# Fitting a minibinder to the helices of a PIN family toxin

A phenylalanine sits on one of the target's helices, with leucines nearby and acidic side chains a turn or so away. It makes this site a mix of oily and charged surface. The target is a putative PIN family toxin from a toxin-antitoxin system of the Terrabacteria group, and the binder is an 82-residue miniprotein. Every structure and outcome here is a model's prediction, plausible but untested by experiment.

Target sequence: MLRVVIDPGVLVSARLSGRGAPGELLRRWLTGHIDIIVSPQLLGELDDVLARTKLRKWLTRAEAETYVEFLSDHATAIEDPPAEPGHTPDADDDYLVSLARVGRADVLVSGDSDLVELADPDPPVLTPRSLVELLDRIERP

Starting binder: SVELVARLVRKFFRKAVRKYGGDPEIIREKMKAIAKFLVMLFFGDDEDDEDDDDDSEEIEEVLEEMYEVIEDLIERFKEKRR

Computed backbone of the complex, before any changes:
């Protein structure tokens, strides 16, 4: 079973629309095909984004809090590892790579070109679409 | 499918009871939000624009069905506490 870390922006997209690749990843998680790894820092960033006033037309603050709590309760939660700088061009994203390594994730999922275009990342970084396509190939050799 | 979402709603209801202690109003609020998330996740429209309005009615019917499942579970839970 693939273990994945999903960047907060992708988790926001999945909550706002179920029909794209981000939503498909959540469906795969809820049906037992992948494990999603989270941490307090990742969930905190997700909560910060969902608290923005522009999102209220999509979901209430209570619905946003419930989504964050749902991920906290039902995904695989681990503690954030110590900060390791220099993983990415944006220091604010370094924690995702550190989390993916310590959490023994097979993939870090992001739509951010800074992460997707890393040279020789460990673990590999895939877009949501690319991961869905990979999962389809694994299920159908 | 509707059956899959209903199974997930029942699974997460049991977990919500353990987490929120048995406050039926907190459990109702949380489970309604979870049910809305699940229904939109499994029944939400594709980005293709064809027939989107009809899908909206279907989504609302499934969501109301999940709300009825939640209310039934809450009533059974309250009866056990008396």
């Amino acid at each position: 079973m693939l273990r994945v870390v999903i960047d907060p922006g992708v988790l926001v997209s999945a909550r706002l629309s179920g029909r794209g690749a981000p939503g498909e990843l959540l469906r795969r998680w809820l049906t037992g095909h992948i494990d999603i790894i989270v941490s307090p820092q990742l969930l905190g960033e997700l909560d910060d984004v969902l608290a923005r006033t522009k999102l209220r037309k999509w979901l209430t603050r209570a619905e946003a809090e419930t989504y964050v709590e749902f991920l906290s309760d039902h995904a695989t939660a681990i503690e954030d590892p110590p900060a390791e700088p220099g993983h990415t061009p944006d220091a604010d994203d370094d924690y995702l790579v550190s989390l993916a390594r310590v959490g023994r994730a097979d993939v870090l999922v992001s739509g951010d070109s800074d992460l997707v275009e890393l040279a020789d990342p460990d673990p590999p970084v895939l877009t949501p679409r690319s991961l869905v396509e990979l999962l389809d190939r694994i299920e159908r050799p | 499918s509707v059956e899959l979402v209903a199974r997930l709603v029942r699974k997460f209801f049991r977990k919500a009871v353990r987490k929120y202690g048995g406050d039926p109003e907190i459990i109702r609020e949380k489970m309604k939000a979870i049910a809305k998330f699940l229904v939109m996740l499994f029944f939400g429209d594709d980005e293709d624009d064809e027939d989107d309005d009809d899908d909206s009615e279907e989504i609302e019917e499934v969501l109301e069905e999940m709300y009825e499942v939640i209310e039934d579970l809450i009533e059974r839970f309250k009866e056990k506490r008396r």

That phenylalanine is the target's Phe70, and the binder meets it with Phe12 from helix 1 and with Ile34 and Phe37 from helix 2. An acidic loop follows helix 2. Each variant is built on the incumbent, the best design so far, and compared with it. All substitutions are in the binder.

## Helix 1 and the target's His74

We begin with F12Q, K19T and E29R. The binder's Phe12 rests against the target's Leu30, Phe70 and His74, Lys19 forms a salt bridge with the target's Asp73, and Glu29 has no lasting partner. This mutant should, by prediction, bind less avidly than the incumbent. Gln12 keeps Phe70 and hydrogen-bonds to Asp73 and His74 but loses Leu30, while Thr19 and Arg29 make no stable contact. The new polar bonds may not repay the lost ring and salt bridge, though no single substitution can be blamed.

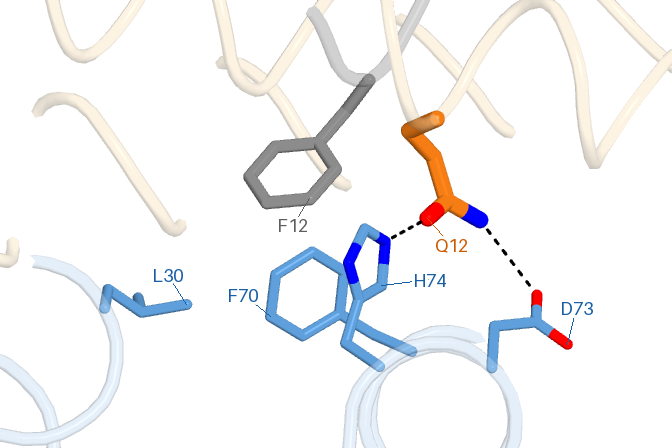
F12Q beside the target's Leu30, Phe70, Asp73 and His74, with the old side chain in gray, the new one in orange and target residues in blue. Here and below, any dashes link polar atoms that lie close in one sampled model; the text counts only contacts that most of the models share.

K15L replaces a lysine that lies against the target's His74. In this variant, the modelled interaction is greatly weakened. Leu15 still touches His74, so the contacts don't explain the drop. Perhaps this spot, near the target's Asp73, prefers a polar side chain.

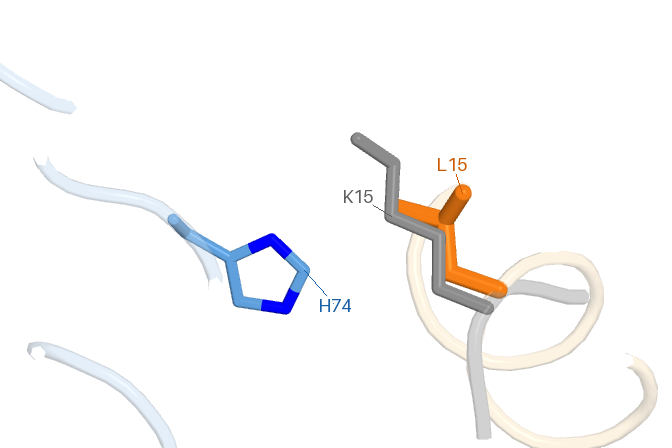
K15L next to the target's His74.

## The edges of the interface

D45P changes a loop aspartate that only grazes the target's Arg19. The predicted outcome, with the incumbent as the point of comparison, is a wash. Pro45 grazes the same arginine, suggesting that little depends on this side chain. The starting design stays.

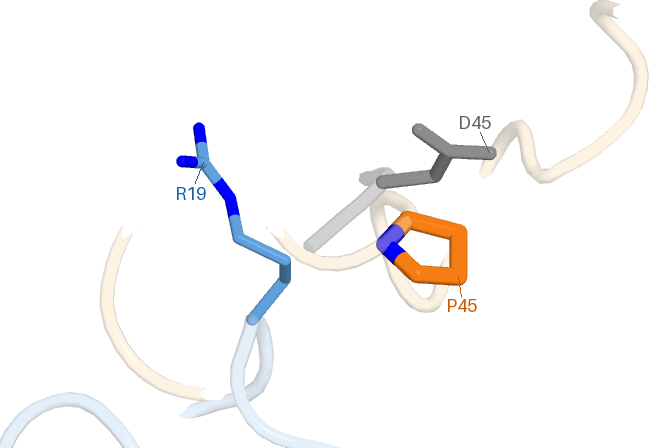
D45P near the target's Arg19.

E29Y puts an aromatic ring on helix 2, where the glutamate has no regular contact with the target. Computationally, this binder performs comparably to the incumbent and does not replace it. Tyr29 just brushes the target's Ala62, probably burying too little surface to matter.

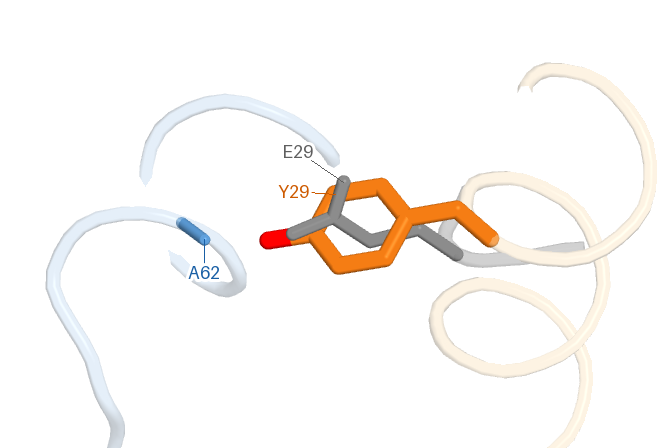
E29Y near the target's Ala62.

## Helix 2, from the target's Glu63 to Arg27

F12M, L41Y and F42D arrive together. Phe12 covers the target's Leu30, Phe70 and His74. Leu41 nestles against the target's Gly23, Leu26 and Arg27, with a backbone hydrogen bond to that arginine, and Phe42 lies over the target's Arg27, Leu30 and Thr31. We'd expect binding to be far weaker than the incumbent's. The model finds no reliable placement for this binder, so there are no new contacts to interpret. Disturbing so much hydrophobic surface at once is a plausible cause.

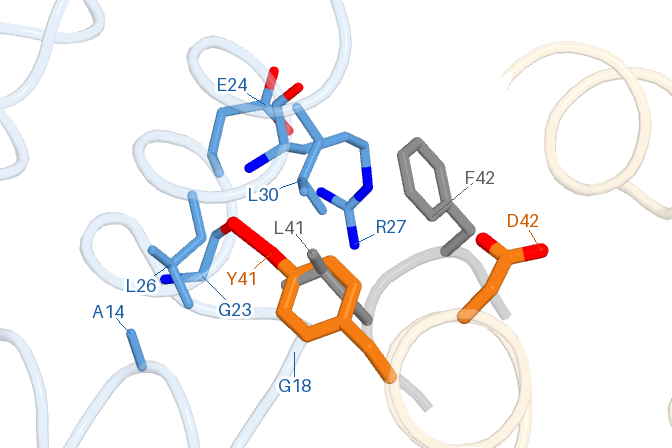
L41Y and F42D, with target residues including Gly23, Leu26, Arg27 and Leu30.

K36E reverses the charge of a lysine that forms a salt bridge with the target's Glu63. Honestly, in the model this looks like a big step backward. Glu36 loses touch with the target, and a new bridge from the binder's Asp45 to the target's Arg19 doesn't rescue it. The likely reason is that an attraction to Glu63 has become a repulsion.

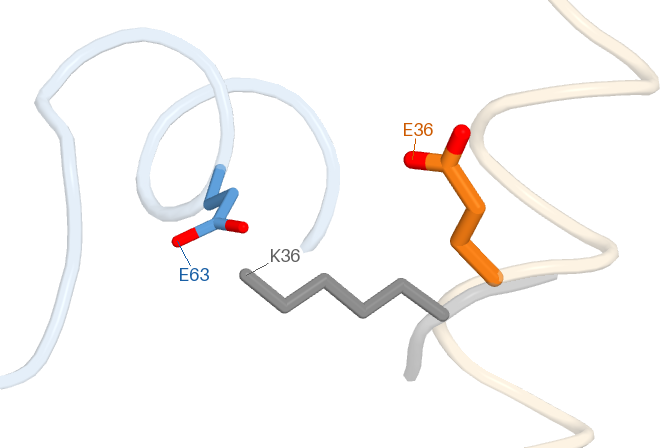
K36E beside the target's Glu63.

L41S shrinks the leucine that sits against the target's Gly23, Leu26 and Arg27. The mutant is predicted to bind much less avidly than the incumbent. Ser41 keeps the backbone hydrogen bond to Arg27 but none of the packing, although the binder's Phe37 and Leu38 now settle against the target's Leu30. A small, polar serine probably leaves this hydrophobic hollow unfilled.

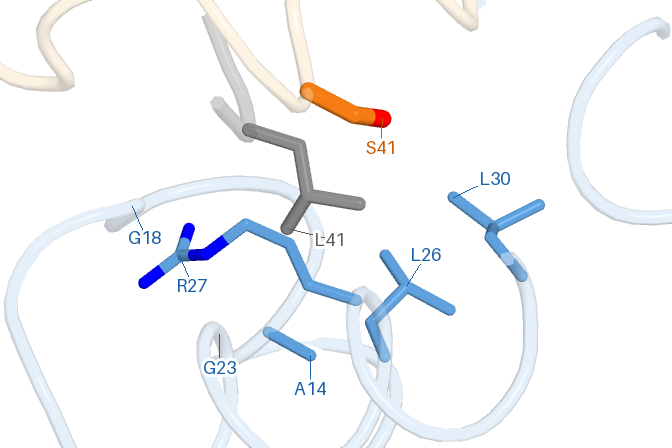
L41S among the target's Gly23, Leu26, Arg27 and Leu30.

Another variant combines K36E, L38V and L41Y. Lys36 pairs with the target's Glu63, Leu38 skims its Leu30, and Leu41 occupies the hollow by its Gly23 and Leu26. The computed interaction is severely weakened, and the binder's position becomes uncertain. K36E is costly by itself, so we learn little about the other two substitutions.

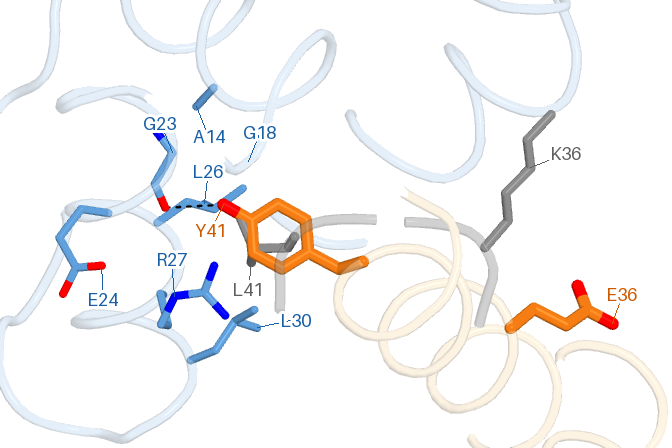
L41Y and K36E, with target residues including Gly23, Leu26 and Arg27.

L41F offers the target's Gly23, Leu26 and Arg27 a larger hydrophobic side chain than leucine. The predicted outcome against the incumbent is a heavy loss. Phe41 actually touches more of the target, adding Gly18 and Leu30, but the backbone hydrogen bond to Arg27 is gone. The ring may be too bulky to let helix 2 seat properly. Taken with serine, this suggests a space closely matched to leucine.

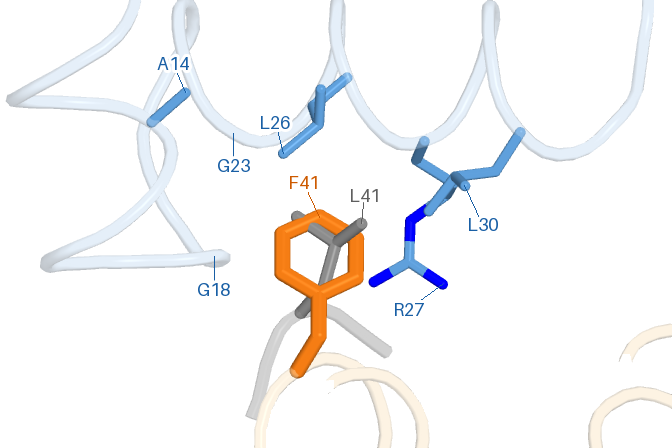
L41F among the target's Gly18, Gly23, Leu26, Arg27 and Leu30.

## The loop after helix 2

D46P replaces a loop aspartate that leans on the target's Arg19. Computationally, this binder compares favorably with the incumbent, and it takes over that role. Pro46 itself makes no lasting contact, but the binder's Met40 now lies against the target's Arg15 and Ser17. Proline restricts the backbone, so it may shape the loop in a way that lets the end of helix 2 settle closer.

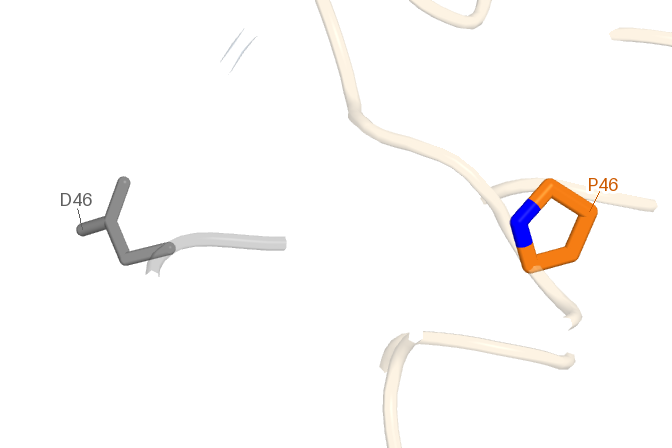
D46P, with the old binder laid onto the new pose and no target residue close enough to be drawn.

## Around the target's Phe70

F12L, Y20K and L41N are tried on the Pro46 design. Phe12 contacts the target's Leu30, Phe70 and His74, Tyr20 hydrogen-bonds to its Glu69, and Leu41 fills the hollow by its Leu26. We'd expect much weaker binding than the incumbent's, and the model cannot dock this variant convincingly. A polar asparagine at position 41 is a reasonable suspect given the serine result, but the three effects can't be separated.

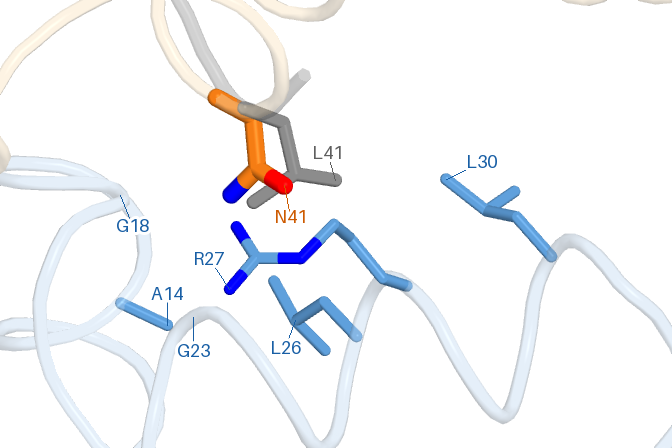
L41N laid onto the earlier design's pose, near the target's Gly23, Leu26, Arg27 and Leu30.

L38Q alters a leucine that only skims the target's Leu30. As modelled, it looks like a step backward. Gln38 brushes the target's Leu30 and Phe70, and the binder's Leu41 loses its packing against the target's Arg27. An amide is probably a poor neighbor for this oily patch, even where direct contact is light.

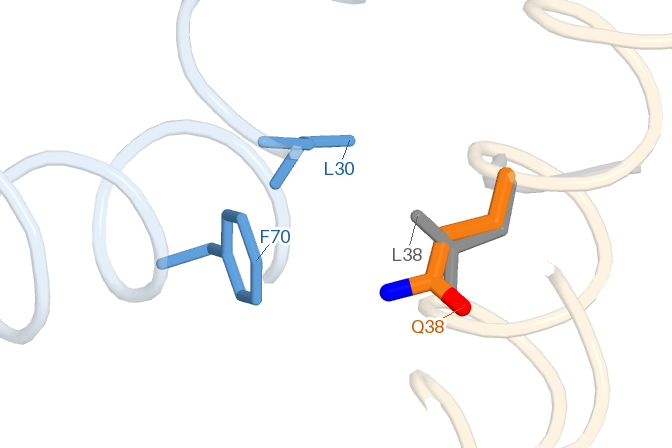
L38Q near the target's Leu30 and Phe70.

A33S adds a hydroxyl to an alanine facing the target's Thr66. The prediction is that this mutant binds about as well as the incumbent, which stays. Ser33 still meets Thr66, while the binder's Lys36 and Leu41 lose some packing against the target's Glu63 and Arg27, respectively. Serine seems small enough to fit without adding anything useful.

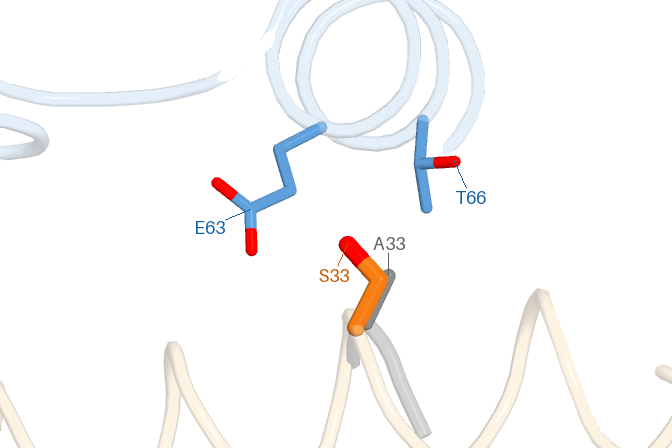
A33S beside the target's Glu63 and Thr66.

## The aromatic side chains and their neighbors

F12Y, K19E and F42Y come as a set. Phe12 lies against the target's Leu30, Phe70 and His74, Lys19 now bridges to both its Glu69 and Asp73, and Phe42 rests on its Arg27. The predicted interaction is sharply weakened. Both tyrosines keep their predecessors' contacts, but Glu19 puts negative charge beside Glu69 and Asp73, and the binder's Met40 slips off the target's Arg15 and Ser17. Repulsion is the likeliest explanation, though K19E isn't tested alone.

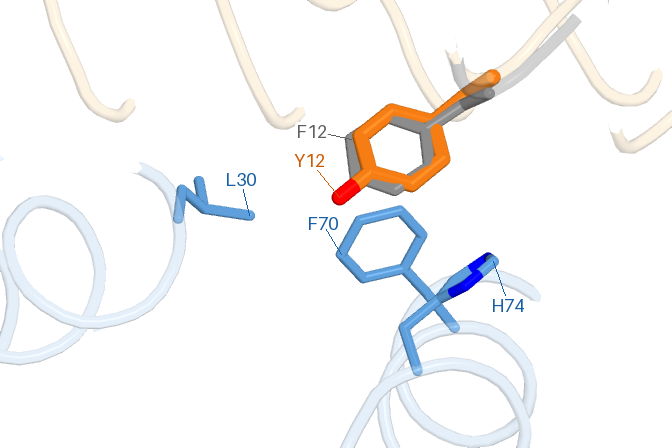
F12Y against the target's Leu30, Phe70 and His74.

F42W, D45S and D51M span the end of helix 2 and the loop. Phe42 touches the target's Arg27, Asp45 has no regular partner, and Asp51 grazes the target's Arg19. The computed outcome is a gain, and this variant becomes the incumbent, with Pro46 retained. Trp42 spreads across the target's Arg27, Leu30 and Thr31, and Met51 lies along its Arg19. Ser45 stays free, and the binder's Leu41 gives up its packing against Arg27. The broader ring and the methionine may both bury more surface, but the credit belongs to the set.

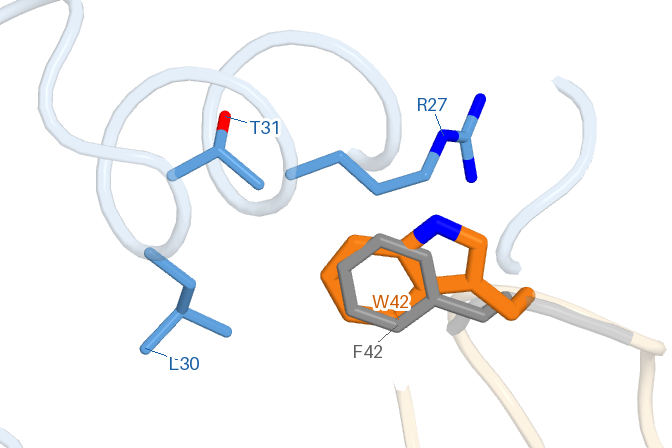
F42W over the target's Arg27, Leu30 and Thr31.

A33N, E47A and D55E are next. Ala33 sits against the target's Glu63 and Thr66, Glu47 brushes its Lys57, and Asp55, on helix 3, has no stable contact. In the model, this binder performs comparably to the incumbent and is not carried forward. Asn33 adds a hydrogen bond to Thr66, Ala47 meets the target's Trp58, and Glu55 forms a salt bridge with its Arg19. Such peripheral contacts may gain little over contact with water.

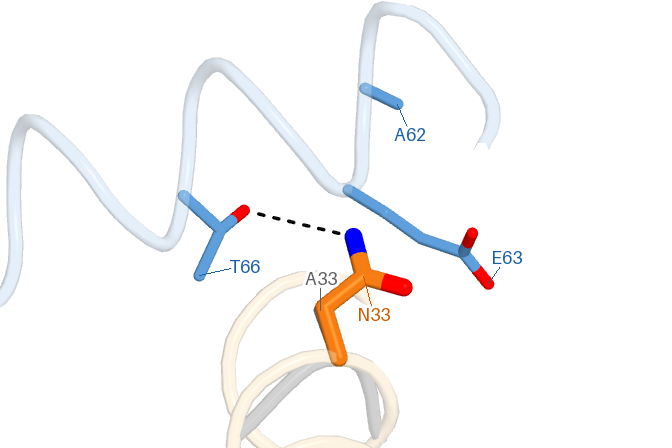
A33N beside the target's Ala62, Glu63 and Thr66.

F12W enlarges the ring that meets the target's Leu30, Phe70 and His74. We'd expect binding to be weaker than the incumbent's. Trp12 keeps Phe70 and His74 but loses Leu30, and the binder's Lys19 drops its salt bridge to the target's Glu69. The larger ring probably cannot sit where phenylalanine does.

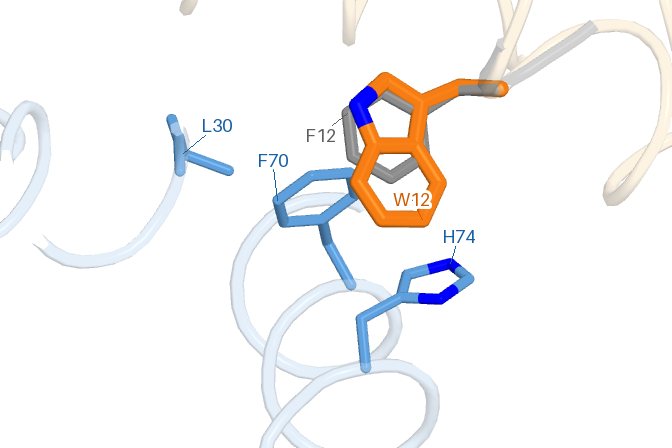
F12W with the target's Leu30, Phe70 and His74.

K15H joins A33N and E47A. Lys15 lies against the target's His74, Ala33 against its Glu63 and Thr66, and Glu47 just reaches its Lys57. Honestly, the prediction looks like a wash, so the incumbent stays. His15 touches the target's Asp73 and His74, Asn33 again hydrogen-bonds to Thr66, and Ala47 skims the target's Leu16. The binder's Asp48 gains a hydrogen bond to the target's Ser17, while Lys19 loses its bridge to Glu69. Histidine seems tolerated in this company, consistent with position 15 preferring polarity without strictly needing lysine.

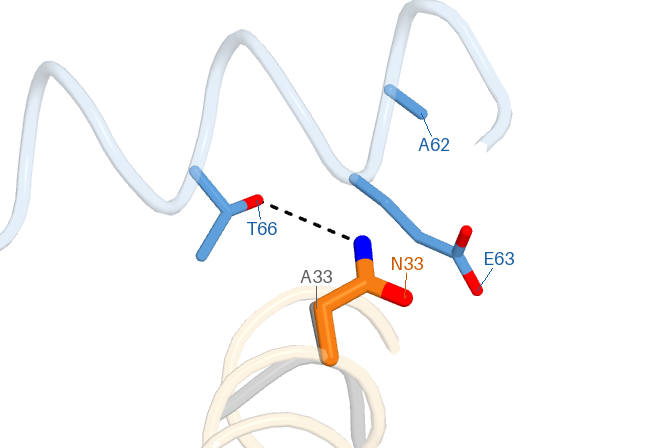
A33N with the target's Ala62, Glu63 and Thr66.

## What this target wants

The best design overall carries F42W, D45S, D46P and D51M. It is predicted to bind better than the starting design, with a confidently modelled interface.

Final binder: SVELVARLVRKFFRKAVRKYGGDPEIIREKMKAIAKFLVMLWFGSPEDDEMDDDDSEEIEEVLEEMYEVIEDLIERFKEKRR

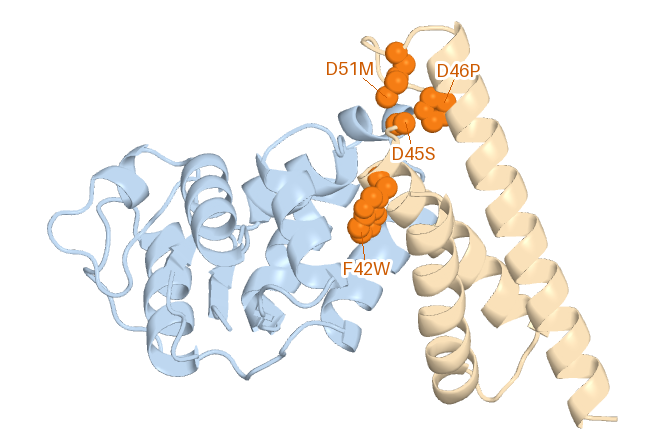
The whole final complex, with the target in pale blue, the binder in pale orange and side chains that differ from the start as orange spheres.

The predictions favor a closely fitted hydrophobic center. That means phenylalanine at binder position 12, reaching the target's Leu30, Phe70 and His74, and leucine at 41, against its Gly23 and Leu26. The binder's Ile34 and Phe37 also meet Phe70, though neither is varied here. Position 38 does better with leucine than glutamine, and 42 has room for tryptophan over the target's Arg27, Leu30 and Thr31.

Along the target's acidic edge, the predictions favor positive charge, with the binder's Lys36 facing Glu63 and Lys19 facing Glu69 and Asp73. The binder's Tyr20 and Lys30 also engage Glu69, and position 15 seems best kept polar. In the loop, Pro46 is favored, apparently for its effect on shape, while the binder's Asp48, Glu50 and Met51 gather around the target's Arg19. Positions 29, 33, 45 and 47 look forgiving.

The substitutions to avoid, by these predictions, are acids facing the acidic edge, leucine at 15, tryptophan at 12, and either shrinking or enlarging Leu41.